The target was an RNA-binding S4 domain-containing protein from a Bacillota bacterium.

Target sequence: MEEIVVQGAIRLAQFLKLAGLVMTGGEAKRLIQAGMVKVNGRTEQRRGCQLKDGDWVTLPDGTGRRVRVKGEESVSRKDQNH

Its site comprised a helix bearing Glu27, Arg30, Leu31 and Ala34, the nearby Met36, and a turn with its flanking strands, from Leu59 to Arg65. The binder was an antibody Fv.

Starting design: VH: QVQLVQSGAEVKKPGASVKVSCKASGYTFTNYVMNWVRQAPGQGLEWMGWIFPKVNLQNYAQKVQGRVTMTADTSTSTAYMDLRSLRSDDTAVYYCARAPGFLVPDENEVWGQGTTVTVSS VL: DIVMTQTPLSLSVTPGQPASISCKSSQSNKESDGNYNLYWYLQKPGQPPQLLIYKLSNRESGVPDRFSGSGSGTDFTLKISRVEAEDVGIYYCMQLRALKLTFGQGTKVEIK

Computed backbone of the complex, before any changes:
């Protein structure tokens, strides 16, 4: 799954746009509120849902992106504790 | 038994609009994305966008963004593609298609017979 | 934007001989579940397109087993092990990614 590096807290709608999955915030809102976006395998309809390091976002066609928060440590799925 | 039947051929002048219909039968219309694909004479296939009737959600190709509106009438199981500000390079065969199969299995794709739109001065 | 590039654009084949069509994507279309949303279509003269191969290598119902799809990363291939007269037409690859469809420019297959 392609990883998208972010500097800190990011909301789902912002992430979709940053990751190139939508072109506008309005598209992100409609897609999320239509129930077409999953976070960690679970449908999420709140466009303001906060994402954290290691979260993964998928579309119905299987397109997916993983959140990677840039921090003081290298981050992996197994090394999320500091 | 799944069928997509499109409206008839259209001849238009530059600057006009065209609205192509696609009537679906033999399946639950609202459960499937409907794609629109066009093909200019002697050219390849070009995806224009899709509509998901269940939630009235559209996704348009960047090339036609701002000139196209896709709608659906769930009471008649009919999808529509409205293309505005026609130019001669919009001359094409326009297809509706229940394809590809995201939200549903990738089997049993169905294409309409095509609608020829000719834009000439 | 994703670009799908097919080679060759035209192919003349002696009946019974193999044919191979390449499709290259400007971006990988590998899904998070390890699958590829890569499709192959045949458009016979005067007809709408018909699906041959879905999700890289799966044949649509009724498609003969002489058709096979393969590939990885950005490079994909449709092979016809023995071309028959009914196989003439234009072949398209297509990628589904981020809920958008992108077709290749097509490969015309003719019989010599």

All structures and binding effects were computed, and none of these antibodies was made or assayed. The prefixes H: and L: mark heavy- and light-chain residues, numbered sequentially along each chain; unprefixed residues are the target's. Each variant was compared with the parent sequence, the best design up to that point.

## Variant 1: H:Leu103 and L:Glu31

Glutamate was put in place of H:Leu103, which lay against Pro60, and leucine in place of L:Glu31, which lay against Gly62. The pair was predicted to outperform the starting design by far and was carried forward. Both new residues kept the same partners, while L:Ser32 lost a hydrogen bond to the Gly62 backbone. These contacts did not explain the gain or assign it to either mutation.

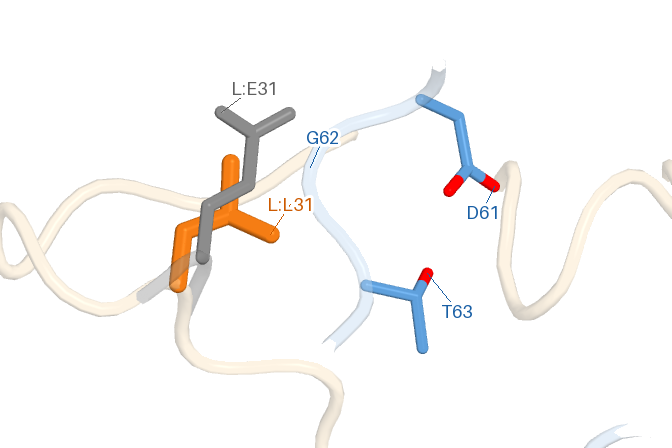
Leucine in place of L:Glu31 near Asp61, Gly62 and Thr63, with the old side chain gray, the new one orange and target residues blue. The close-ups each come from a single predicted structure, whose polar contacts are dashed; only those that persist from model to model count as bonds in the text.

## Variant 2: L:Asn37

Lysine stood in place of L:Asn37, which had hydrogen-bonded to the Asp61 backbone. After this mutation, the binder showed a large loss in predicted affinity. Lysine rested against Asp61 without that bond, suggesting that a short, well-placed amide mattered more than a complementary charge.

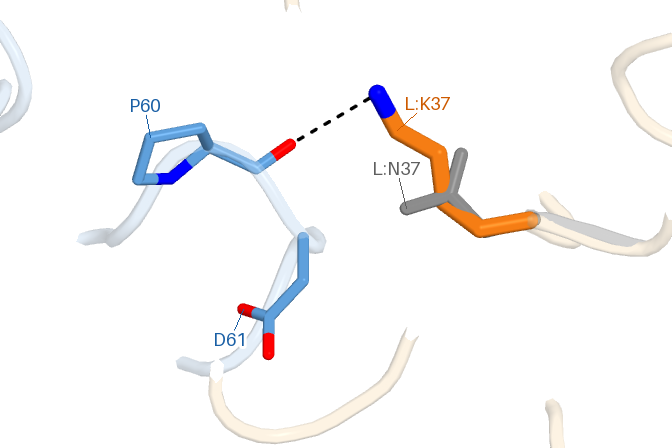
Lysine in place of L:Asn37 near Pro60 and Asp61, with the old binder overlaid on the new pose.

## Variant 3: H:Glu103 and L:Ala98

Methionine was put in place of H:Glu103, which touched Pro60, and leucine in place of L:Ala98, which touched Leu21 and made backbone hydrogen bonds to Asp61 and Thr63. Together they rendered the modelled binder far less potent. Methionine met Met36 instead, while leucine kept alanine's contacts and added Arg65. H:Val55 and H:Leu57 gained helix contacts, but L:Leu99 lost the target's Leu31. Added bulk may have shifted the fit, although the two effects were not separated.

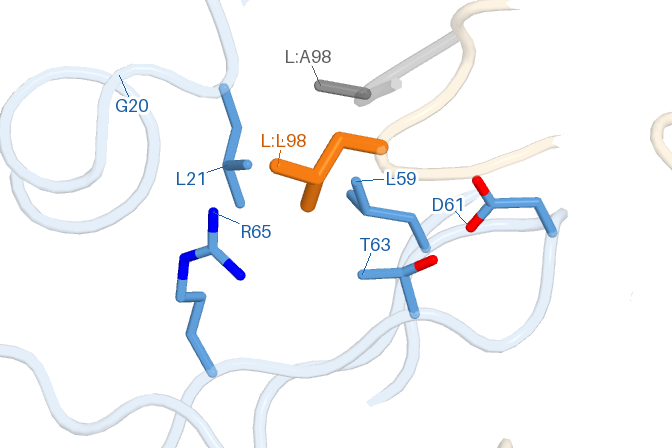
Leucine in place of L:Ala98 near Leu21, Asp61, Thr63 and Arg65.

## Variant 4: H:Glu103

Valine in place of H:Glu103, the neighbor of Pro60, was the sole mutation. Swapped into the parent sequence, it severely impaired predicted binding. Valine left Pro60 and only grazed Met36. Since the designs with leucine or methionine here also fared worse, glutamate's charge or polarity may have mattered, though no salt bridge appeared.

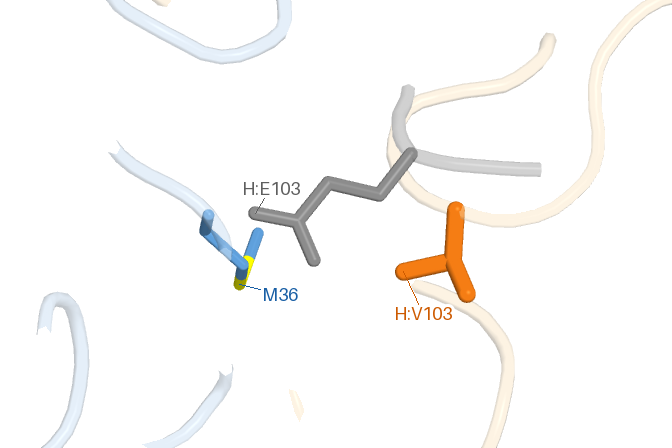
Valine in place of H:Glu103 near Met36, with the old binder overlaid on the new pose.

## Variant 5: H:Leu57

Valine stood in place of H:Leu57, which had contacted Arg30, Leu31, Ala34 and Met36. The computed comparison with the parent sequence was roughly a tie, and leucine stayed. Valine reached only Met36, which H:Trp50 now touched too. Either the lost helix contacts contributed little or the tryptophan compensated.

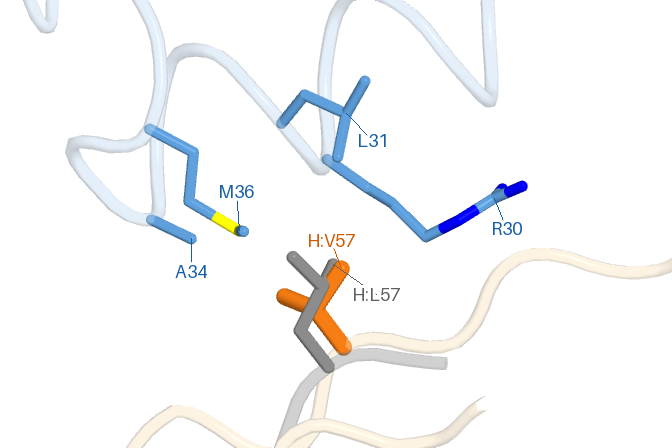
Valine in place of H:Leu57 near Arg30, Leu31, Ala34 and Met36.

## Variant 6: H:Phe102

Valine was put in place of H:Phe102, which lay against Pro60 and Asp61. The variant approximately matched the parent sequence in predicted binding and was not adopted. Valine contacted Met36 and Pro60, so a smaller hydrophobic group apparently served as well as the ring.

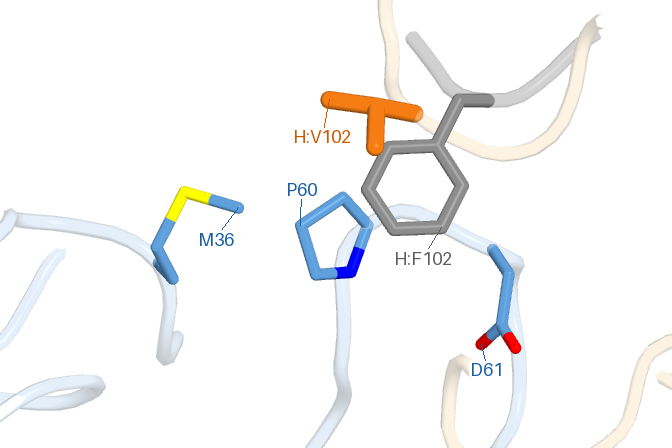
Valine in place of H:Phe102 near Met36, Pro60 and Asp61.

## Variant 7: H:Leu57 and L:Leu99

Valine in place of H:Leu57, beside the helix and Met36, was combined with arginine in place of L:Leu99. The latter leucine had nestled among Leu31, Leu59, Pro60 and Asp61, with a backbone hydrogen bond to Asp61. After these mutations, predicted affinity fell sharply, and the binder could not be placed reliably. Because the valine alone had been tolerated, the likely cause was a long, charged side chain entering a largely hydrophobic pocket.

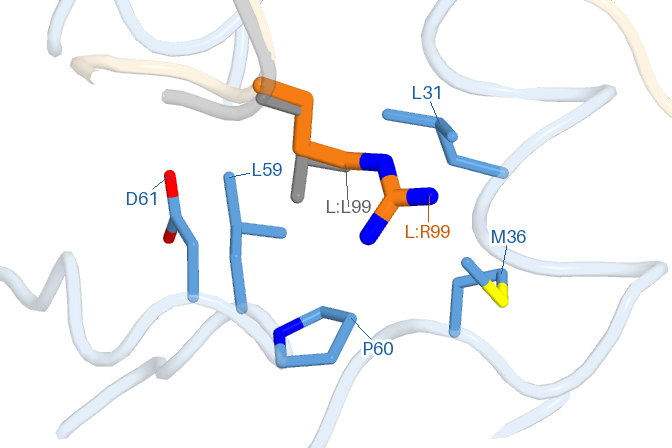
Arginine in place of L:Leu99 near the target's Leu31, Leu59, Pro60 and Asp61, with the variant overlaid on the earlier pose.

## Variant 8: L:Lys100

Arginine stood in place of L:Lys100, which had formed a salt bridge with Glu27. The mutation was predicted to make the binder more potent and entered the parent sequence. The bridge persisted, and arginine's broad guanidinium group perhaps paired more favorably with the carboxylate.

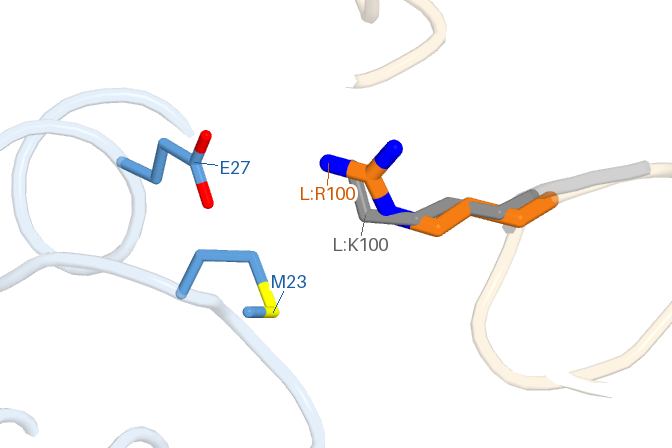
Arginine in place of L:Lys100 near Met23 and Glu27.

## Variant 9: L:Asn37 and L:Leu99

Arginine was put in place of L:Asn37, the partner of the Asp61 backbone, and serine in place of L:Leu99, which occupied the pocket by Leu59. Introduced together, they greatly weakened modelled binding. No dependable structure of the complex emerged. Loss of the hydrogen bond, loss of hydrophobic packing, or both could have been responsible.

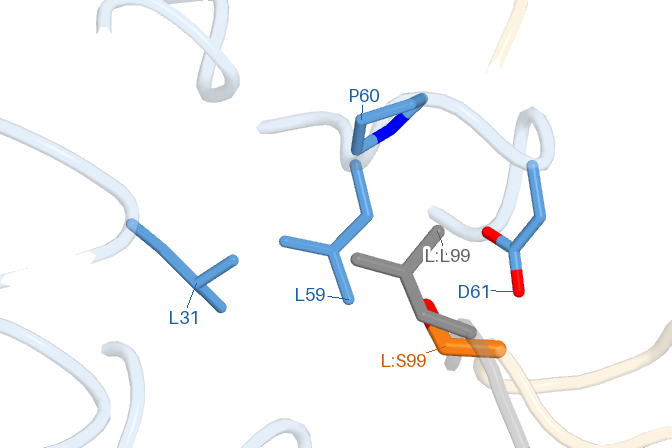
Serine in place of L:Leu99 near the target's Leu31, Leu59, Pro60 and Asp61.

## Variant 10: L:Arg97

Valine stood in place of L:Arg97, whose positive charge had been close to that of Arg65. Neither sequence held a clear predicted advantage, so the parent sequence remained. Valine only brushed Asp61 and Thr63, and removing the likely repulsion seemed insufficient by itself.

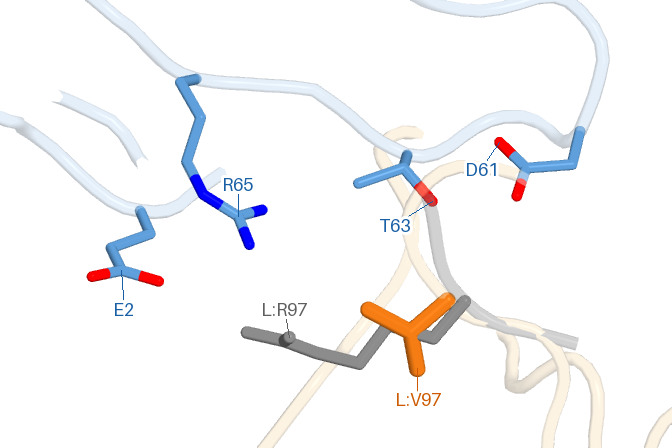
Valine in place of L:Arg97 near Glu2, Asp61, Thr63 and Arg65.

## Variant 11: H:Val55 and L:Leu96

Serine was put in place of H:Val55, which touched Ala34, and isoleucine in place of L:Leu96, which touched Asp61. The pair underperformed the parent sequence in computed binding. Serine scarcely reached Ala34, whereas isoleucine stayed against Asp61. Reduced hydrophobic contact was a plausible cause, but a cost from isoleucine's branching could not be excluded.

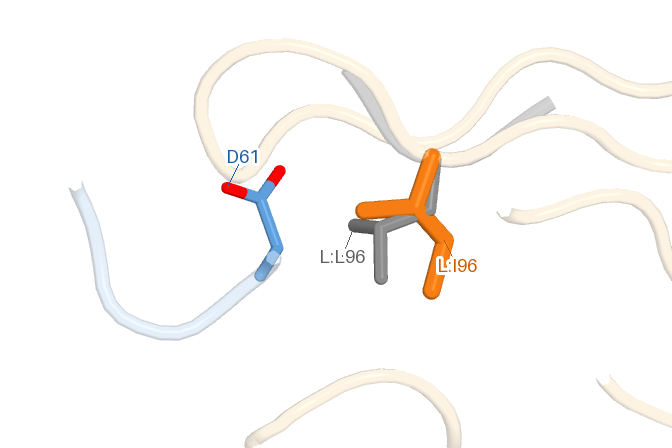
Isoleucine in place of L:Leu96 near Asp61.

## Variant 12: L:Asn29

Glutamine stood in place of L:Asn29, which had only skimmed Thr63. With this mutation, the binder showed a steep drop in expected affinity. Glutamine found no lasting target partner, while L:Ser32 gained contact with Trp56. The contacts did not account for so large an effect; asparagine may have helped shape its own loop.

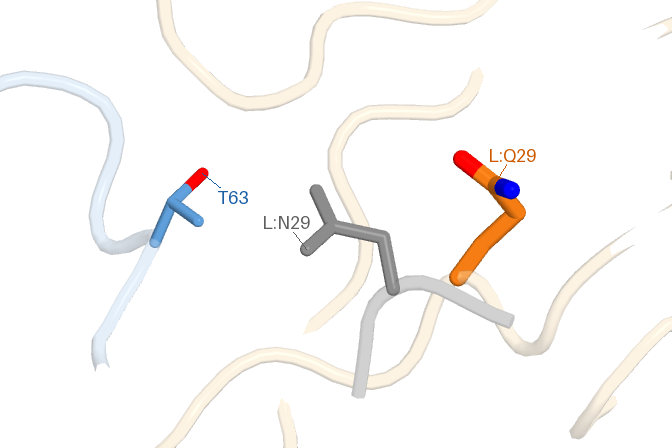
Glutamine in place of L:Asn29 near Thr63.

## Variant 13: H:Gln58 and L:Arg97

Glutamate was put in place of H:Gln58, which had no consistent target contact, and leucine in place of L:Arg97, near Arg65. These mutations rendered the modelled binder more potent, and both were kept. Glutamate formed a salt bridge with Arg30 and leucine settled against Thr63, although L:Arg100 lost its bridge to Glu27. Since valine had also removed the charge at L:97 without benefit, one or both new contacts probably supplied the gain.

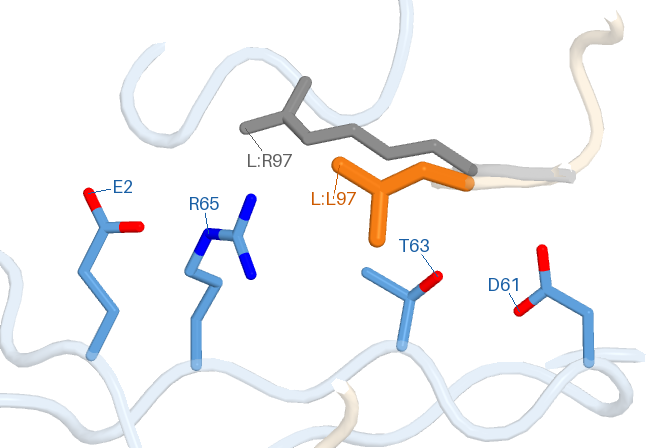
Leucine in place of L:Arg97 near Glu2, Asp61, Thr63 and Arg65.

## Variant 14: H:Phe52 and L:Leu97

Methionine stood in place of H:Phe52, which had touched Met36, and glycine in place of L:Leu97, which had touched Thr63. Swapped into the parent sequence, they impaired predicted binding. Methionine retained Met36, but H:Phe102 lost its contact with that residue, and glycine hardly reached Asp61 or Thr63. Thinner packing at either patch, or a more flexible loop, may have been the cause.

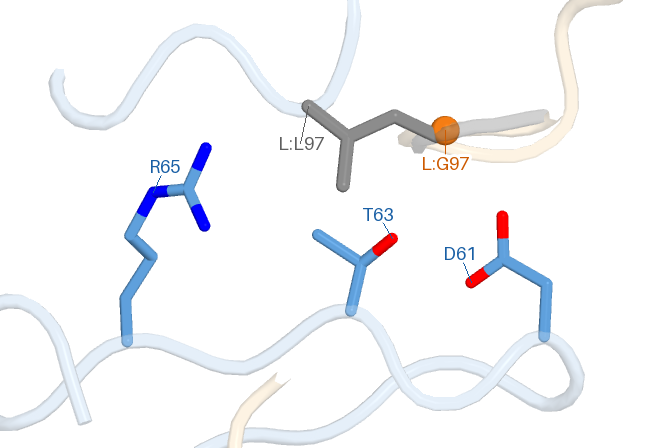
Glycine in place of L:Leu97 near Asp61, Thr63 and Arg65.

## Variant 15: H:Val55

Tyrosine was put in place of H:Val55, which lay against Ala34. The computed comparison was about even, and valine stayed. Tyrosine reached both Ala34 and Met36, suggesting that there was room for a ring but little reward for it.

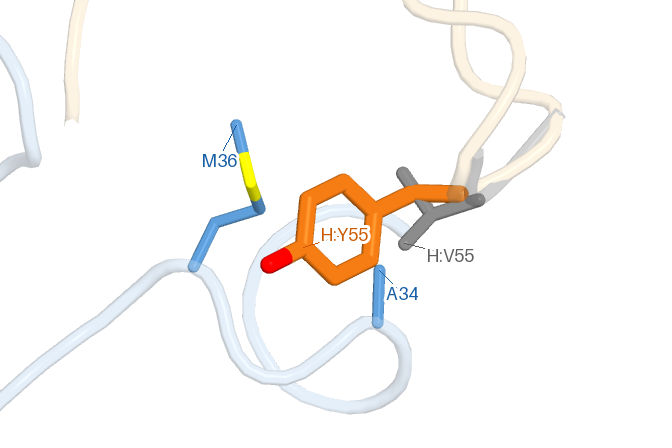
Tyrosine in place of H:Val55 near Ala34 and Met36.

## What the predictions favored

The best design was variant 13, predicted to bind far better than the start. It had acquired H:Glu58, H:Glu103, L:Leu31, L:Leu97 and L:Arg100, and its interface was modelled with confidence.

Final design: VH: QVQLVQSGAEVKKPGASVKVSCKASGYTFTNYVMNWVRQAPGQGLEWMGWIFPKVNLENYAQKVQGRVTMTADTSTSTAYMDLRSLRSDDTAVYYCARAPGFEVPDENEVWGQGTTVTVSS VL: DIVMTQTPLSLSVTPGQPASISCKSSQSNKLSDGNYNLYWYLQKPGQPPQLLIYKLSNRESGVPDRFSGSGSGTDFTLKISRVEAEDVGIYYCMQLLALRLTFGQGTKVEIK

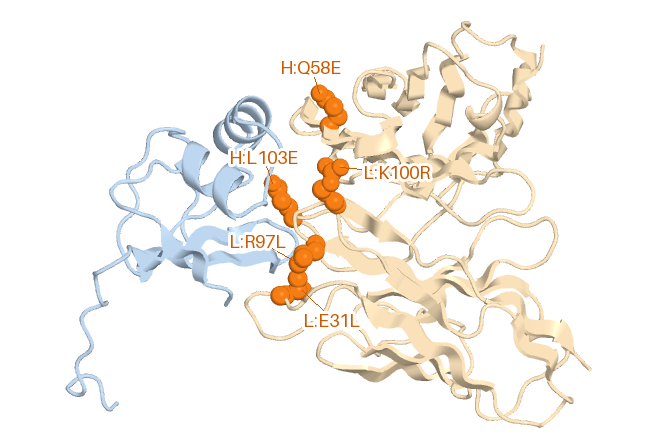
The final complex, with the target pale blue, the binder pale orange and side chains that differ from the start as orange spheres.

The predictions favored a light chain fitted closely to the turn around Asp61. L:Leu99 supplied a hydrophobic anchor, L:Asn37 and L:Ser32 hydrogen-bonded to the target's backbone, and the small L:Ala98 made backbone bonds to Asp61 and Thr63. Leucines at L:31, L:96 and L:97 covered the same stretch.

On the heavy chain, the preferred arrangement set hydrophobic residues around Ala34 and Met36, with latitude in size at H:55, H:57 and H:102, and a glutamate at H:58 facing Arg30. Glutamate at H:103, asparagine at L:29 and arginine at L:100 were also favored, although none held a firm target contact in the final model.

The predictions argued against long cationic side chains at L:37, charged or small polar ones at L:99, valine at H:103 and glutamine at L:29. Leucine at L:98, glycine at L:97 and serine at H:55 were less certain liabilities, each having appeared only alongside another mutation.